# Editing a nanobody against a lipocalin-like protein

Target, a lipocalin-like domain-containing protein from Flavobacteriales: MLKNIWIGAIALLAVSSCGEDRDDDTTEQTTISKKIVGTWTIVKKESNGTNVPASLPCLNLGNFLFDSNNKLFENHNSVVTNNCITDTDNYTFTVDENNKKITAKNTQNDVLIYVVSSLSENELVLVNSEGSDTTKYTFSK

Starting nanobody binder, numbered sequentially along the chain: QLQLVESGGGLVQAGGSMRLSCAASRNINRYILGWHRQAPGKQRELVAKILKTHTDYADSVKGRFTISRDNTKNTVYLQMNSLKVEDTAVYYCAAQLRTLIRLYWGQGTQVTVSS

The two are predicted to dock like this:
Amino acid sequence: MLKNIWIGAIALLAVSSCGEDRDDDTTEQTTISKKIVGTWTIVKKESNGTNVPASLPCLNLGNFLFDSNNKLFENHNSVVTNNCITDTDNYTFTVDENNKKITAKNTQNDVLIYVVSSLSENELVLVNSEGSDTTKYTFSK
Amino acid sequence: QLQLVESGGGLVQAGGSMRLSCAASRNINRYILGWHRQAPGKQRELVAKILKTHTDYADSVKGRFTISRDNTKNTVYLQMNSLKVEDTAVYYCAAQLRTLIRLYWGQGTQVTVSS
Repeated sequence: MLKNIWIGAIALLAVSSCGEDRDDDTTEQTTISKKIVGTWTIVKKESNGTNVPASLPCLNLGNFLFDSNNKLFENHNSVVTNNCITDTDNYTFTVDENNKKITAKNTQNDVLIYVVSSLSENELVLVNSEGSDTTKYTFSK
Repeated sequence: QLQLVESGGGLVQAGGSMRLSCAASRNINRYILGWHRQAPGKQRELVAKILKTHTDYADSVKGRFTISRDNTKNTVYLQMNSLKVEDTAVYYCAAQLRTLIRLYWGQGTQVTVSS
């Protein structure tokens, strides 16, 4: 009778130990997901290695907002008719912690892959590739 | 790779109207769309561009031409009214992904305005 309870205790032990004790690995898997939340100001953009500076009257290139509900708002600043216009693209995102990738999808069938090249409390570097073209964003918080 | 195909060009009398279309090979939601033109012996010049709903026009066409887009059809349009002989040119559709500086071009469509 105790051997059958021992088998049940193994399953109970495995449940209690594998999920909760491996939370350090799960916490590491959510590190990008936690740290990326917030508004990140674009401080540099490189198109195929060429710097794309902000042009007046735009004071910066915009920002990315990653919210806690897996929504990404990409706010891009552009000069139109001598005014700075902010153009927002809305996505739902998912994080692949192991490969350090963010997948962003919208309702118009756009799919973006961002490689997380750097992430700290105050710096984020994302690289997007579309065919042979790359865009590298450097952000501050 | 984005492909662009213009249509709607041809011969029109001065004072007339014409609508150009440009079909894209994929969704255009993330693109800045535009029309350029090249008259004989001249450099290609921007005519109009559209970013989402924001439009910008060359001074020479302002008030006469209207750029628009239909993202559900992956198509951008140029409505040309009050056409003048000096509007005679090859008109090119252009697209730019706003995160890149590279432009994609169509093959062009001839617009000829006769007096």

All structures and outcomes here are computed rather than measured, and real binding may differ.

## The acidic surface and the CDR3 contacts

Round 1. Binder Arg30 lies against target Asp110 and Leu112 and forms a salt bridge with Glu130, while binder Arg98 pairs with target Asp87 and Asp89. Do Arg30→Lys and Arg98→Ser help or harm binding?

Result: They harm predicted binding greatly, and the starting design remains the parent sequence. The variant cannot be placed reliably on the target. Serine removes a charge and lysine offers fewer hydrogen bond donors than arginine, so either could be responsible.

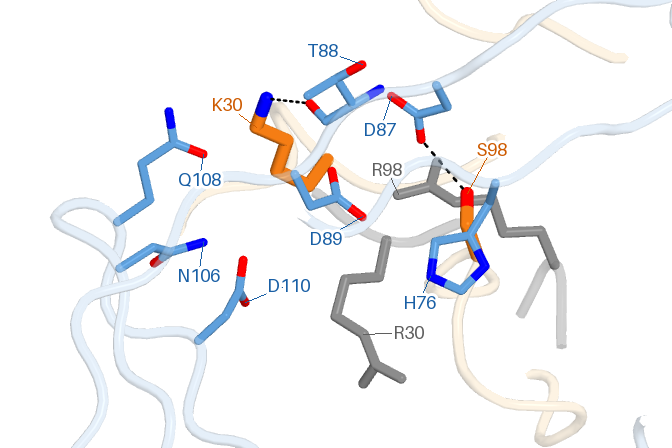
Arg98→Ser and Arg30→Lys near target Asp87, Asp89 and Asp110, with old side chains gray, new ones orange and target residues blue. In every panel, a dashed line is a polar contact in that particular model; the text counts only contacts that most of the models share.

Round 2. Binder Arg30 pairs with target Glu130, which binder Leu97 only grazes. What is the verdict on Arg30→Gly with Leu97→His?

Result: Strongly detrimental in the prediction. No dependable binding arrangement emerges. Glycine can supply neither arginine's charge nor its packing, a plausible cause, though histidine may contribute.

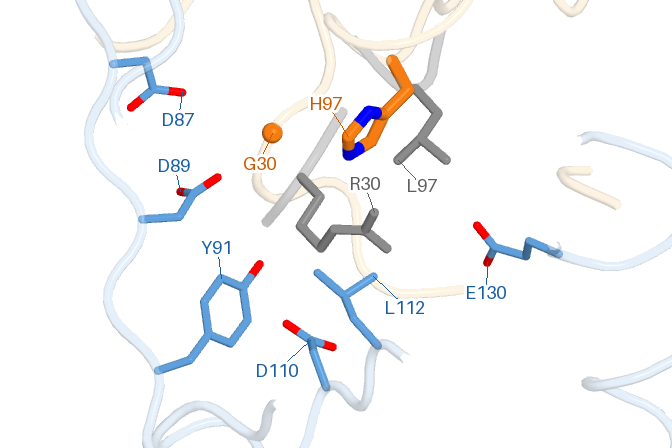
Arg30→Gly and Leu97→His near target Asp110, Leu112 and Glu130.

Round 3. Binder Asp56 brushes target Val80 and Thr81, and binder Leu100 rests on target Ser47 and Asp133. Are Asp56→Glu and Leu100→Gln likely to reinforce the interaction?

Result: Yes, it is predicted to be reinforced, and both edits enter the parent sequence. Gln100 keeps the packing and adds hydrogen bonds to target Ser47, Asn48, Thr135 and the Thr134 backbone. Binder Glu56 remains peripheral, and binder Lys52 loses its salt bridge to target Asp87. An amide in polar surroundings is the likelier source of the gain.

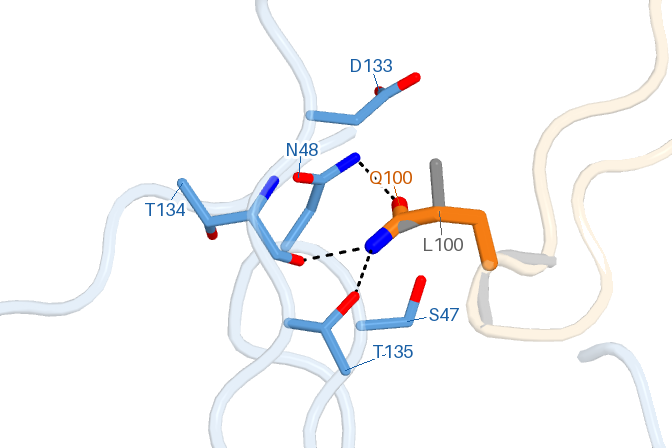
Leu100→Gln among target Ser47, Asn48, Asp133 and Thr135, with the old binder laid onto the new pose.

Round 4. Binder Arg98 lies against target His76 and pairs with Asp87 and Asp89; binder Ile101 rests on target Ser47 and Thr50. Do Arg98→His and Ile101→Phe help or harm?

Result: They harm modelled binding and are dropped. His98 hydrogen bonds to target His76 and, through its backbone, Lys45, but forms no salt bridges. Phe101 covers target Thr50, Asn51 and Val52, and binder Lys52 regains its bridge to target Asp87. Losing arginine's charge probably outweighs these additions.

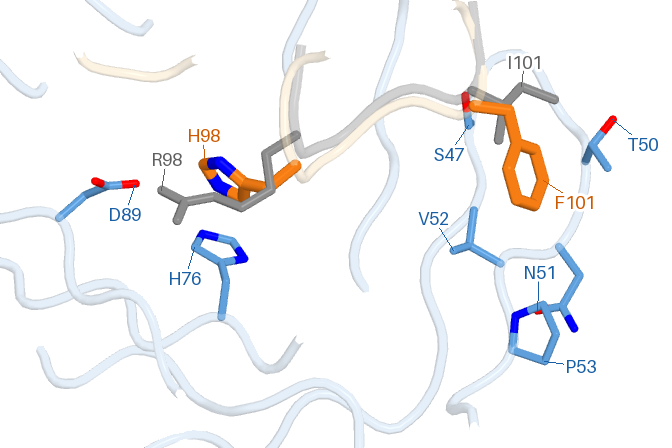
Ile101→Phe and Arg98→His near target Thr50, Val52, His76 and Asp89.

## Along the target's strands

Round 5. Binder Lys52, in CDR2, rests on target Asp87, bonds to the Thr88 backbone and pairs with Asp89. Binder Ile32 makes no consistent contact. What is the verdict on Ile32→Val with Lys52→Pro?

Result: Detrimental, as computed. Val32 stays unengaged and Pro52 keeps only the packing, although binder Thr53 gains a hydrogen bond to target Asp87. The missing ammonium group, which suits this acidic strand, may explain the decline.

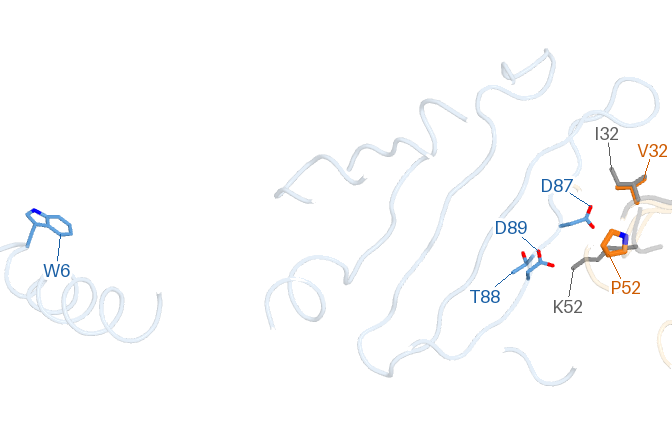
Lys52→Pro and Ile32→Val with target Trp6, Asp87, Thr88 and Asp89.

Round 6. Binder Thr99 hydrogen bonds to target Thr135 through backbone and side chain, and the backbone of binder Ile101 bonds to target Ser47. Are Thr99→Gly and Ile101→Pro likely to reinforce the interaction?

Result: No, it is expected to be undermined. Both positions lose those bonds and only skim the target. Elsewhere, binder Arg26 gains a salt bridge to target Glu130, while binder Asn27 loses its bond to target Asp110. Glycine is flexible and proline lacks a backbone NH, so CDR3 probably aligns less well with the strands.

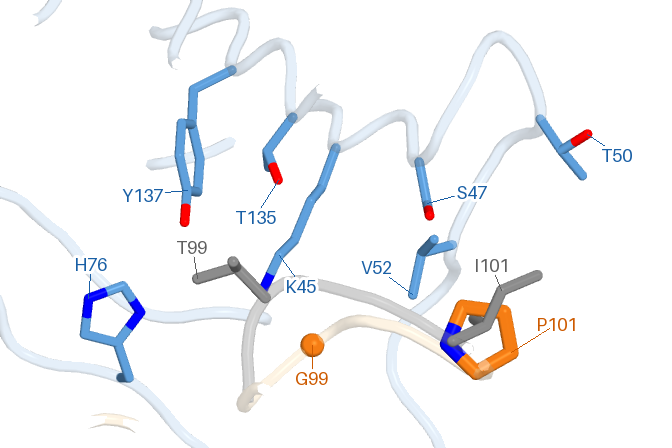
Thr99→Gly and Ile101→Pro near target Lys45, Ser47, Val52 and Thr135.

Round 7. Binder Gln96 has no regular partner, while binder Gln100 bonds to target Ser47, Asn48, Thr134 and Thr135. Do Gln96→Glu and Gln100→Asn help or harm?

Result: They harm predicted binding. Asn100 keeps the hydrogen bonds but no longer packs against target Ser47, and binder Ile101 slips off target Thr50. The shorter amide may fit less snugly, or Glu96, still without a partner, may be repelled by the acidic surface.

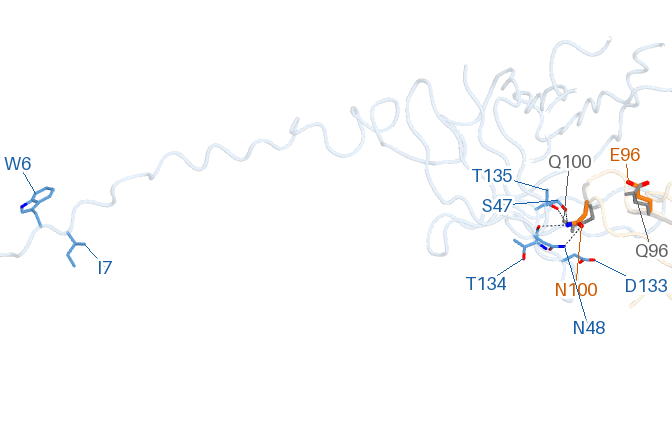
Gln100→Asn and Gln96→Glu with target Trp6, Ile7, Ser47, Asn48 and Thr135.

## CDR1 and the neighbouring loops

Round 8. Binder Arg30 now pairs with target Asp110 and Glu130 and leans on Leu112; binder Gly34 makes no lasting contact. What is the verdict on Arg30→Val with Gly34→Met?

Result: Severely detrimental in the model, which finds no trustworthy placement. Short, neutral valine cannot bridge the acids, which probably matters, but added bulk at binder position 34 is not ruled out.

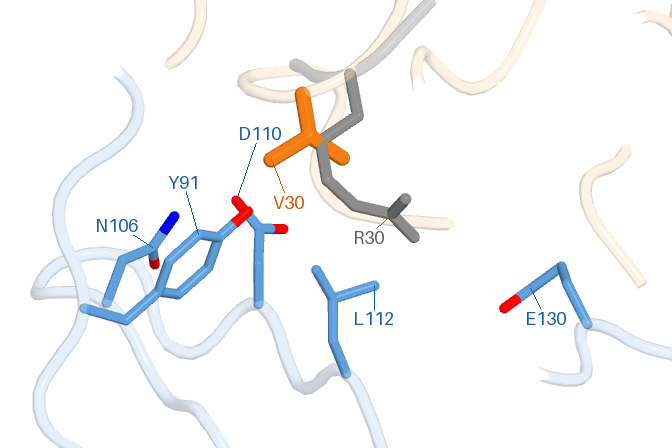
Arg30→Val near target Asp110, Leu112 and Glu130.

Round 9. Binder Gly34 is unengaged, and binder Ile101 sits against target Ser47 and Thr50. Are Gly34→Trp and Ile101→Asn likely to reinforce the interaction?

Result: No, it is predicted to stay about as it is, and the parent sequence stands. Trp34 finds no steady partner. Asn101 loses the packing but keeps its backbone bond to target Ser47, suggesting that this bond matters more than isoleucine's side chain.

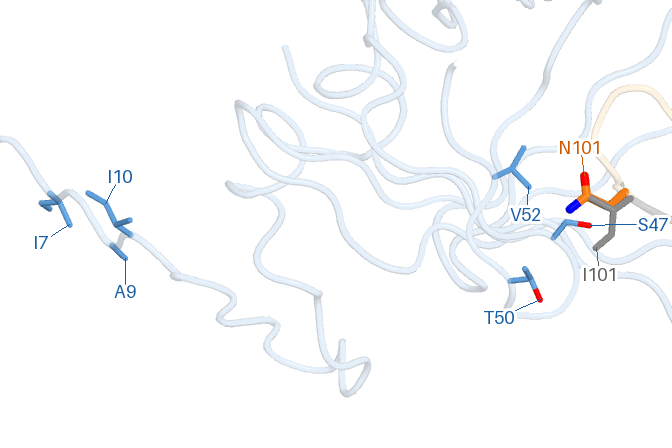
Ile101→Asn near target Ser47, Thr50 and Val52.

Round 10. Binder Leu33 has no persistent contact, while binder Lys52 engages target Asp87, Thr88 and Asp89. Do Leu33→Val and Lys52→Asn help or harm?

Result: They harm computed binding. Val33 remains uninvolved, and Asn52 only hydrogen bonds to target Asp87. A short, neutral amide seems a poor substitute for lysine's reach and charge.

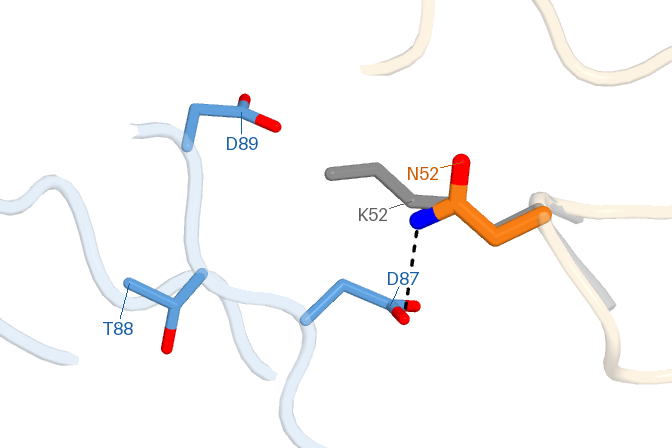
Lys52→Asn beside target Asp87, Thr88 and Asp89.

Round 11. Binder Asn27 hydrogen bonds to target Asp110, and binder Leu33 has no regular partner. What is the verdict on Asn27→Ser with Leu33→Ile?

Result: Neutral in the prediction, so neither is kept. Ser27 preserves the bond, probably because a hydroxyl can donate it too, and Ile33 stays unengaged. Binder Asn29 gains a bond to target Gln108, while binder Arg98 loses its bridge to target Asp87.

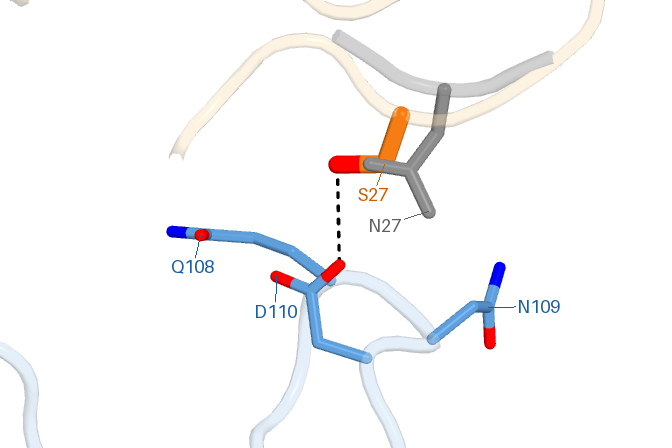
Asn27→Ser beside target Gln108, Asn109 and Asp110.

Round 12. Binder Arg30 bridges target Asp110 and Glu130, and binder Thr99 bonds to and rests on target Thr135. Are Arg30→Gly and Thr99→Ser likely to reinforce the interaction?

Result: No, it is expected to be badly undermined, with no reliable complex to inspect. Serine retains a hydroxyl, so suspicion falls on the loss of Arg30, which also accompanies the collapses in rounds 1, 2 and 8, though always alongside another edit.

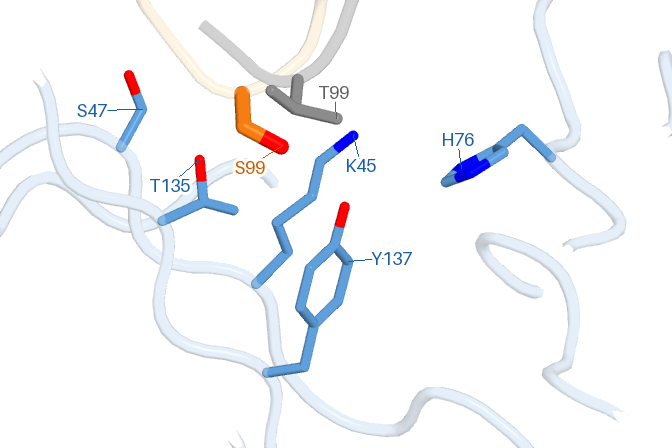
Thr99→Ser near target Lys45, Ser47 and Thr135, with the variant laid onto the parent sequence's pose.

## The CDR2 and CDR3 surfaces

Round 13. Binder Asn27 bonds to target Asp110, while binder Lys49 makes no consistent contact. Do Asn27→Asp and Lys49→Trp help or harm?

Result: They help predicted binding, and both join the parent sequence. Trp49 covers target Val80 and Ile85. Asp27 touches target Asn109 but sits near the like charge of Asp110. Binder Gln1, Arg26 and Asn29 gain polar contacts with target Ser132, Glu130 and Asp89, respectively. Burying the hydrophobic patch, together with those contacts, plausibly outweighs the repulsion.

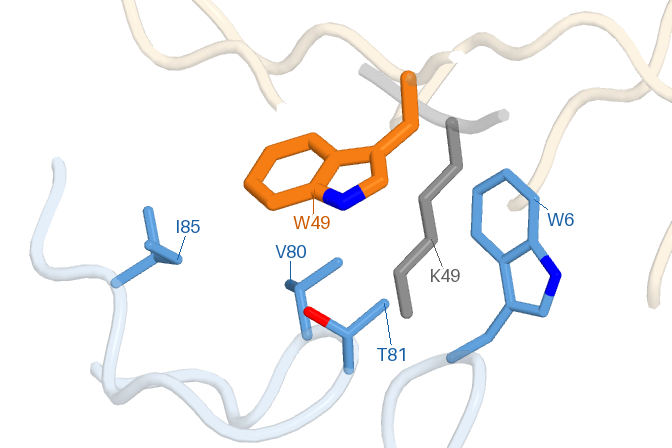
Lys49→Trp near target Val80, Thr81 and Ile85.

Round 14. Binder Lys52 and Arg98 each pair with target Asp87 and Asp89. What is the verdict on Lys52→His with Arg98→Leu?

Result: Highly detrimental, as modelled, and the binder's position becomes uncertain. Leucine is uncharged and histidine mostly so, which probably leaves the target's aspartates without compensating charges.

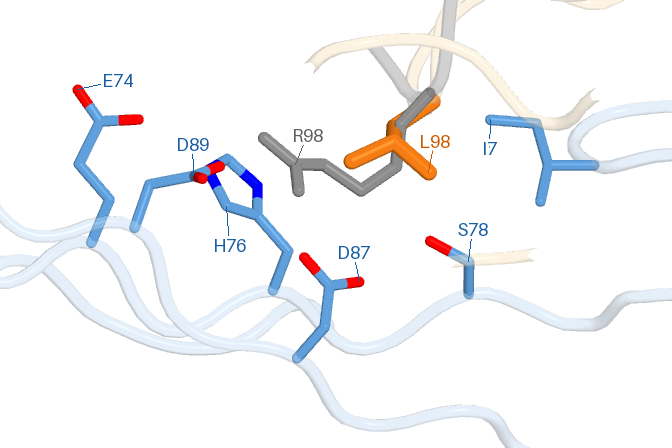
Arg98→Leu near target His76, Asp87 and Asp89, with the variant laid onto the parent sequence's pose.

Round 15. Besides its salt bridges, binder Lys52 bonds to the backbone of target Thr88. Binder Gln100 bonds to target Ser47, Asn48, Thr134 and Thr135. Are Lys52→Arg and Gln100→Ser likely to reinforce the interaction?

Result: No, it is predicted to be greatly undermined. Arg52 keeps the salt bridges but loses the backbone bond and packing, and Ser100 reaches only target Ser47. Binder Asn29 and Arg30 also let go of target Asp89 and Asp110, respectively, despite gains elsewhere. Serine seems too short for its site, and charge alone may not suffice at binder position 52.

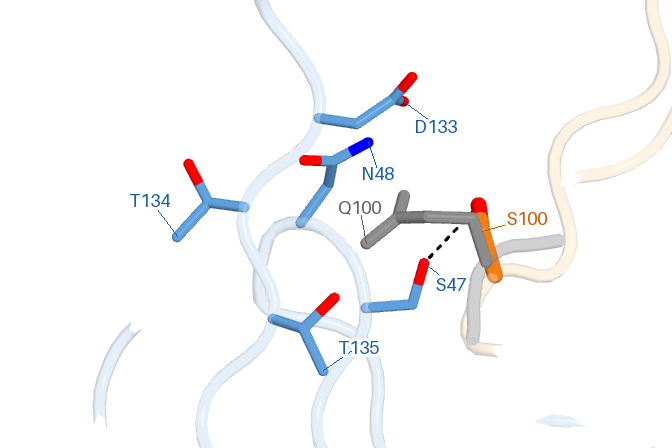
Gln100→Ser among target Ser47, Asn48, Thr134 and Thr135.

Round 16. Binder Gln96 now rests on target Trp6 and Ile7 and bonds to the latter's backbone; binder Ile101 lies on target Ser47 and Thr50. What is the verdict on Gln96→Arg with Ile101→Leu?

Result: Beneficial in the prediction, and both are kept. Leu101 retains the old contacts and extends to target Val52. Arg96 merely grazes target Val79 and Val80, and packing against target Trp6 and Ile7 is lost. Binder Leu51 and Tyr104 settle onto target Ile85 and Asp133, respectively. This packing or the added positive charge may help, but the contacts do not settle which.

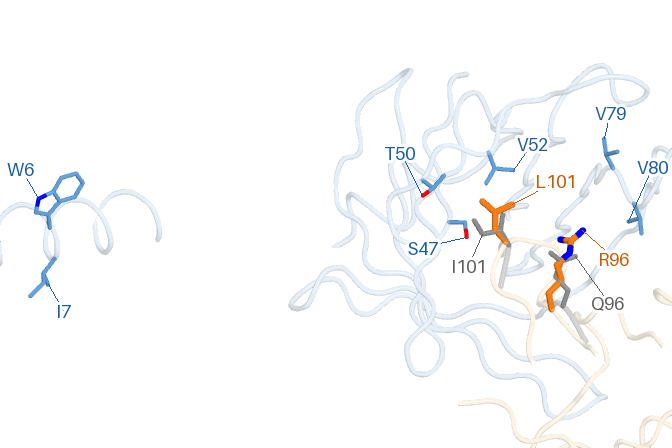
Ile101→Leu and Gln96→Arg with target Trp6, Ser47, Thr50, Val52 and Val80.

## The whole interface

The best design carries Asn27→Asp, Lys49→Trp, Asp56→Glu, Gln96→Arg, Leu100→Gln and Ile101→Leu. Its interface is confidently modelled, and it is predicted to bind far better than the starting nanobody.

Its sequence: QLQLVESGGGLVQAGGSMRLSCAASRDINRYILGWHRQAPGKQRELVAWILKTHTEYADSVKGRFTISRDNTKNTVYLQMNSLKVEDTAVYYCAARLRTQLRLYWGQGTQVTVSS

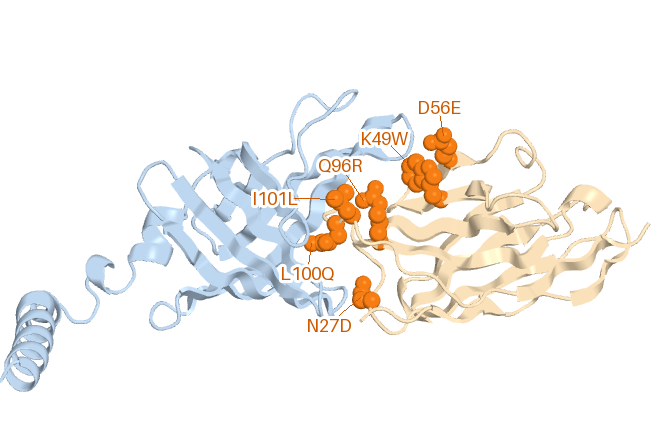
The final complex, with the target pale blue, the binder pale orange and side chains that differ from the start as orange spheres.

The predictions favor positive side chains facing the target's acids: binder Arg30 at target Asp110 and Glu130, and binder Lys52 and Arg98 at target Asp87 and Asp89. In CDR3, they favor Thr99 against target Thr135, a glutamine at binder position 100 long enough to both bond and pack, and a residue at 101 whose backbone can bond to target Ser47. Hydrophobic groups appear useful where binder Trp49 meets target Val80 and Ile85, and where binder Leu101 meets target Val52.

Because the edits come in pairs, these individual preferences are inferences. On that basis, the predictions favor avoiding replacement of binder Arg30, Lys52 or Arg98, even with another positive residue, as well as shorter side chains at position 100 and glycine at 99 combined with proline at 101.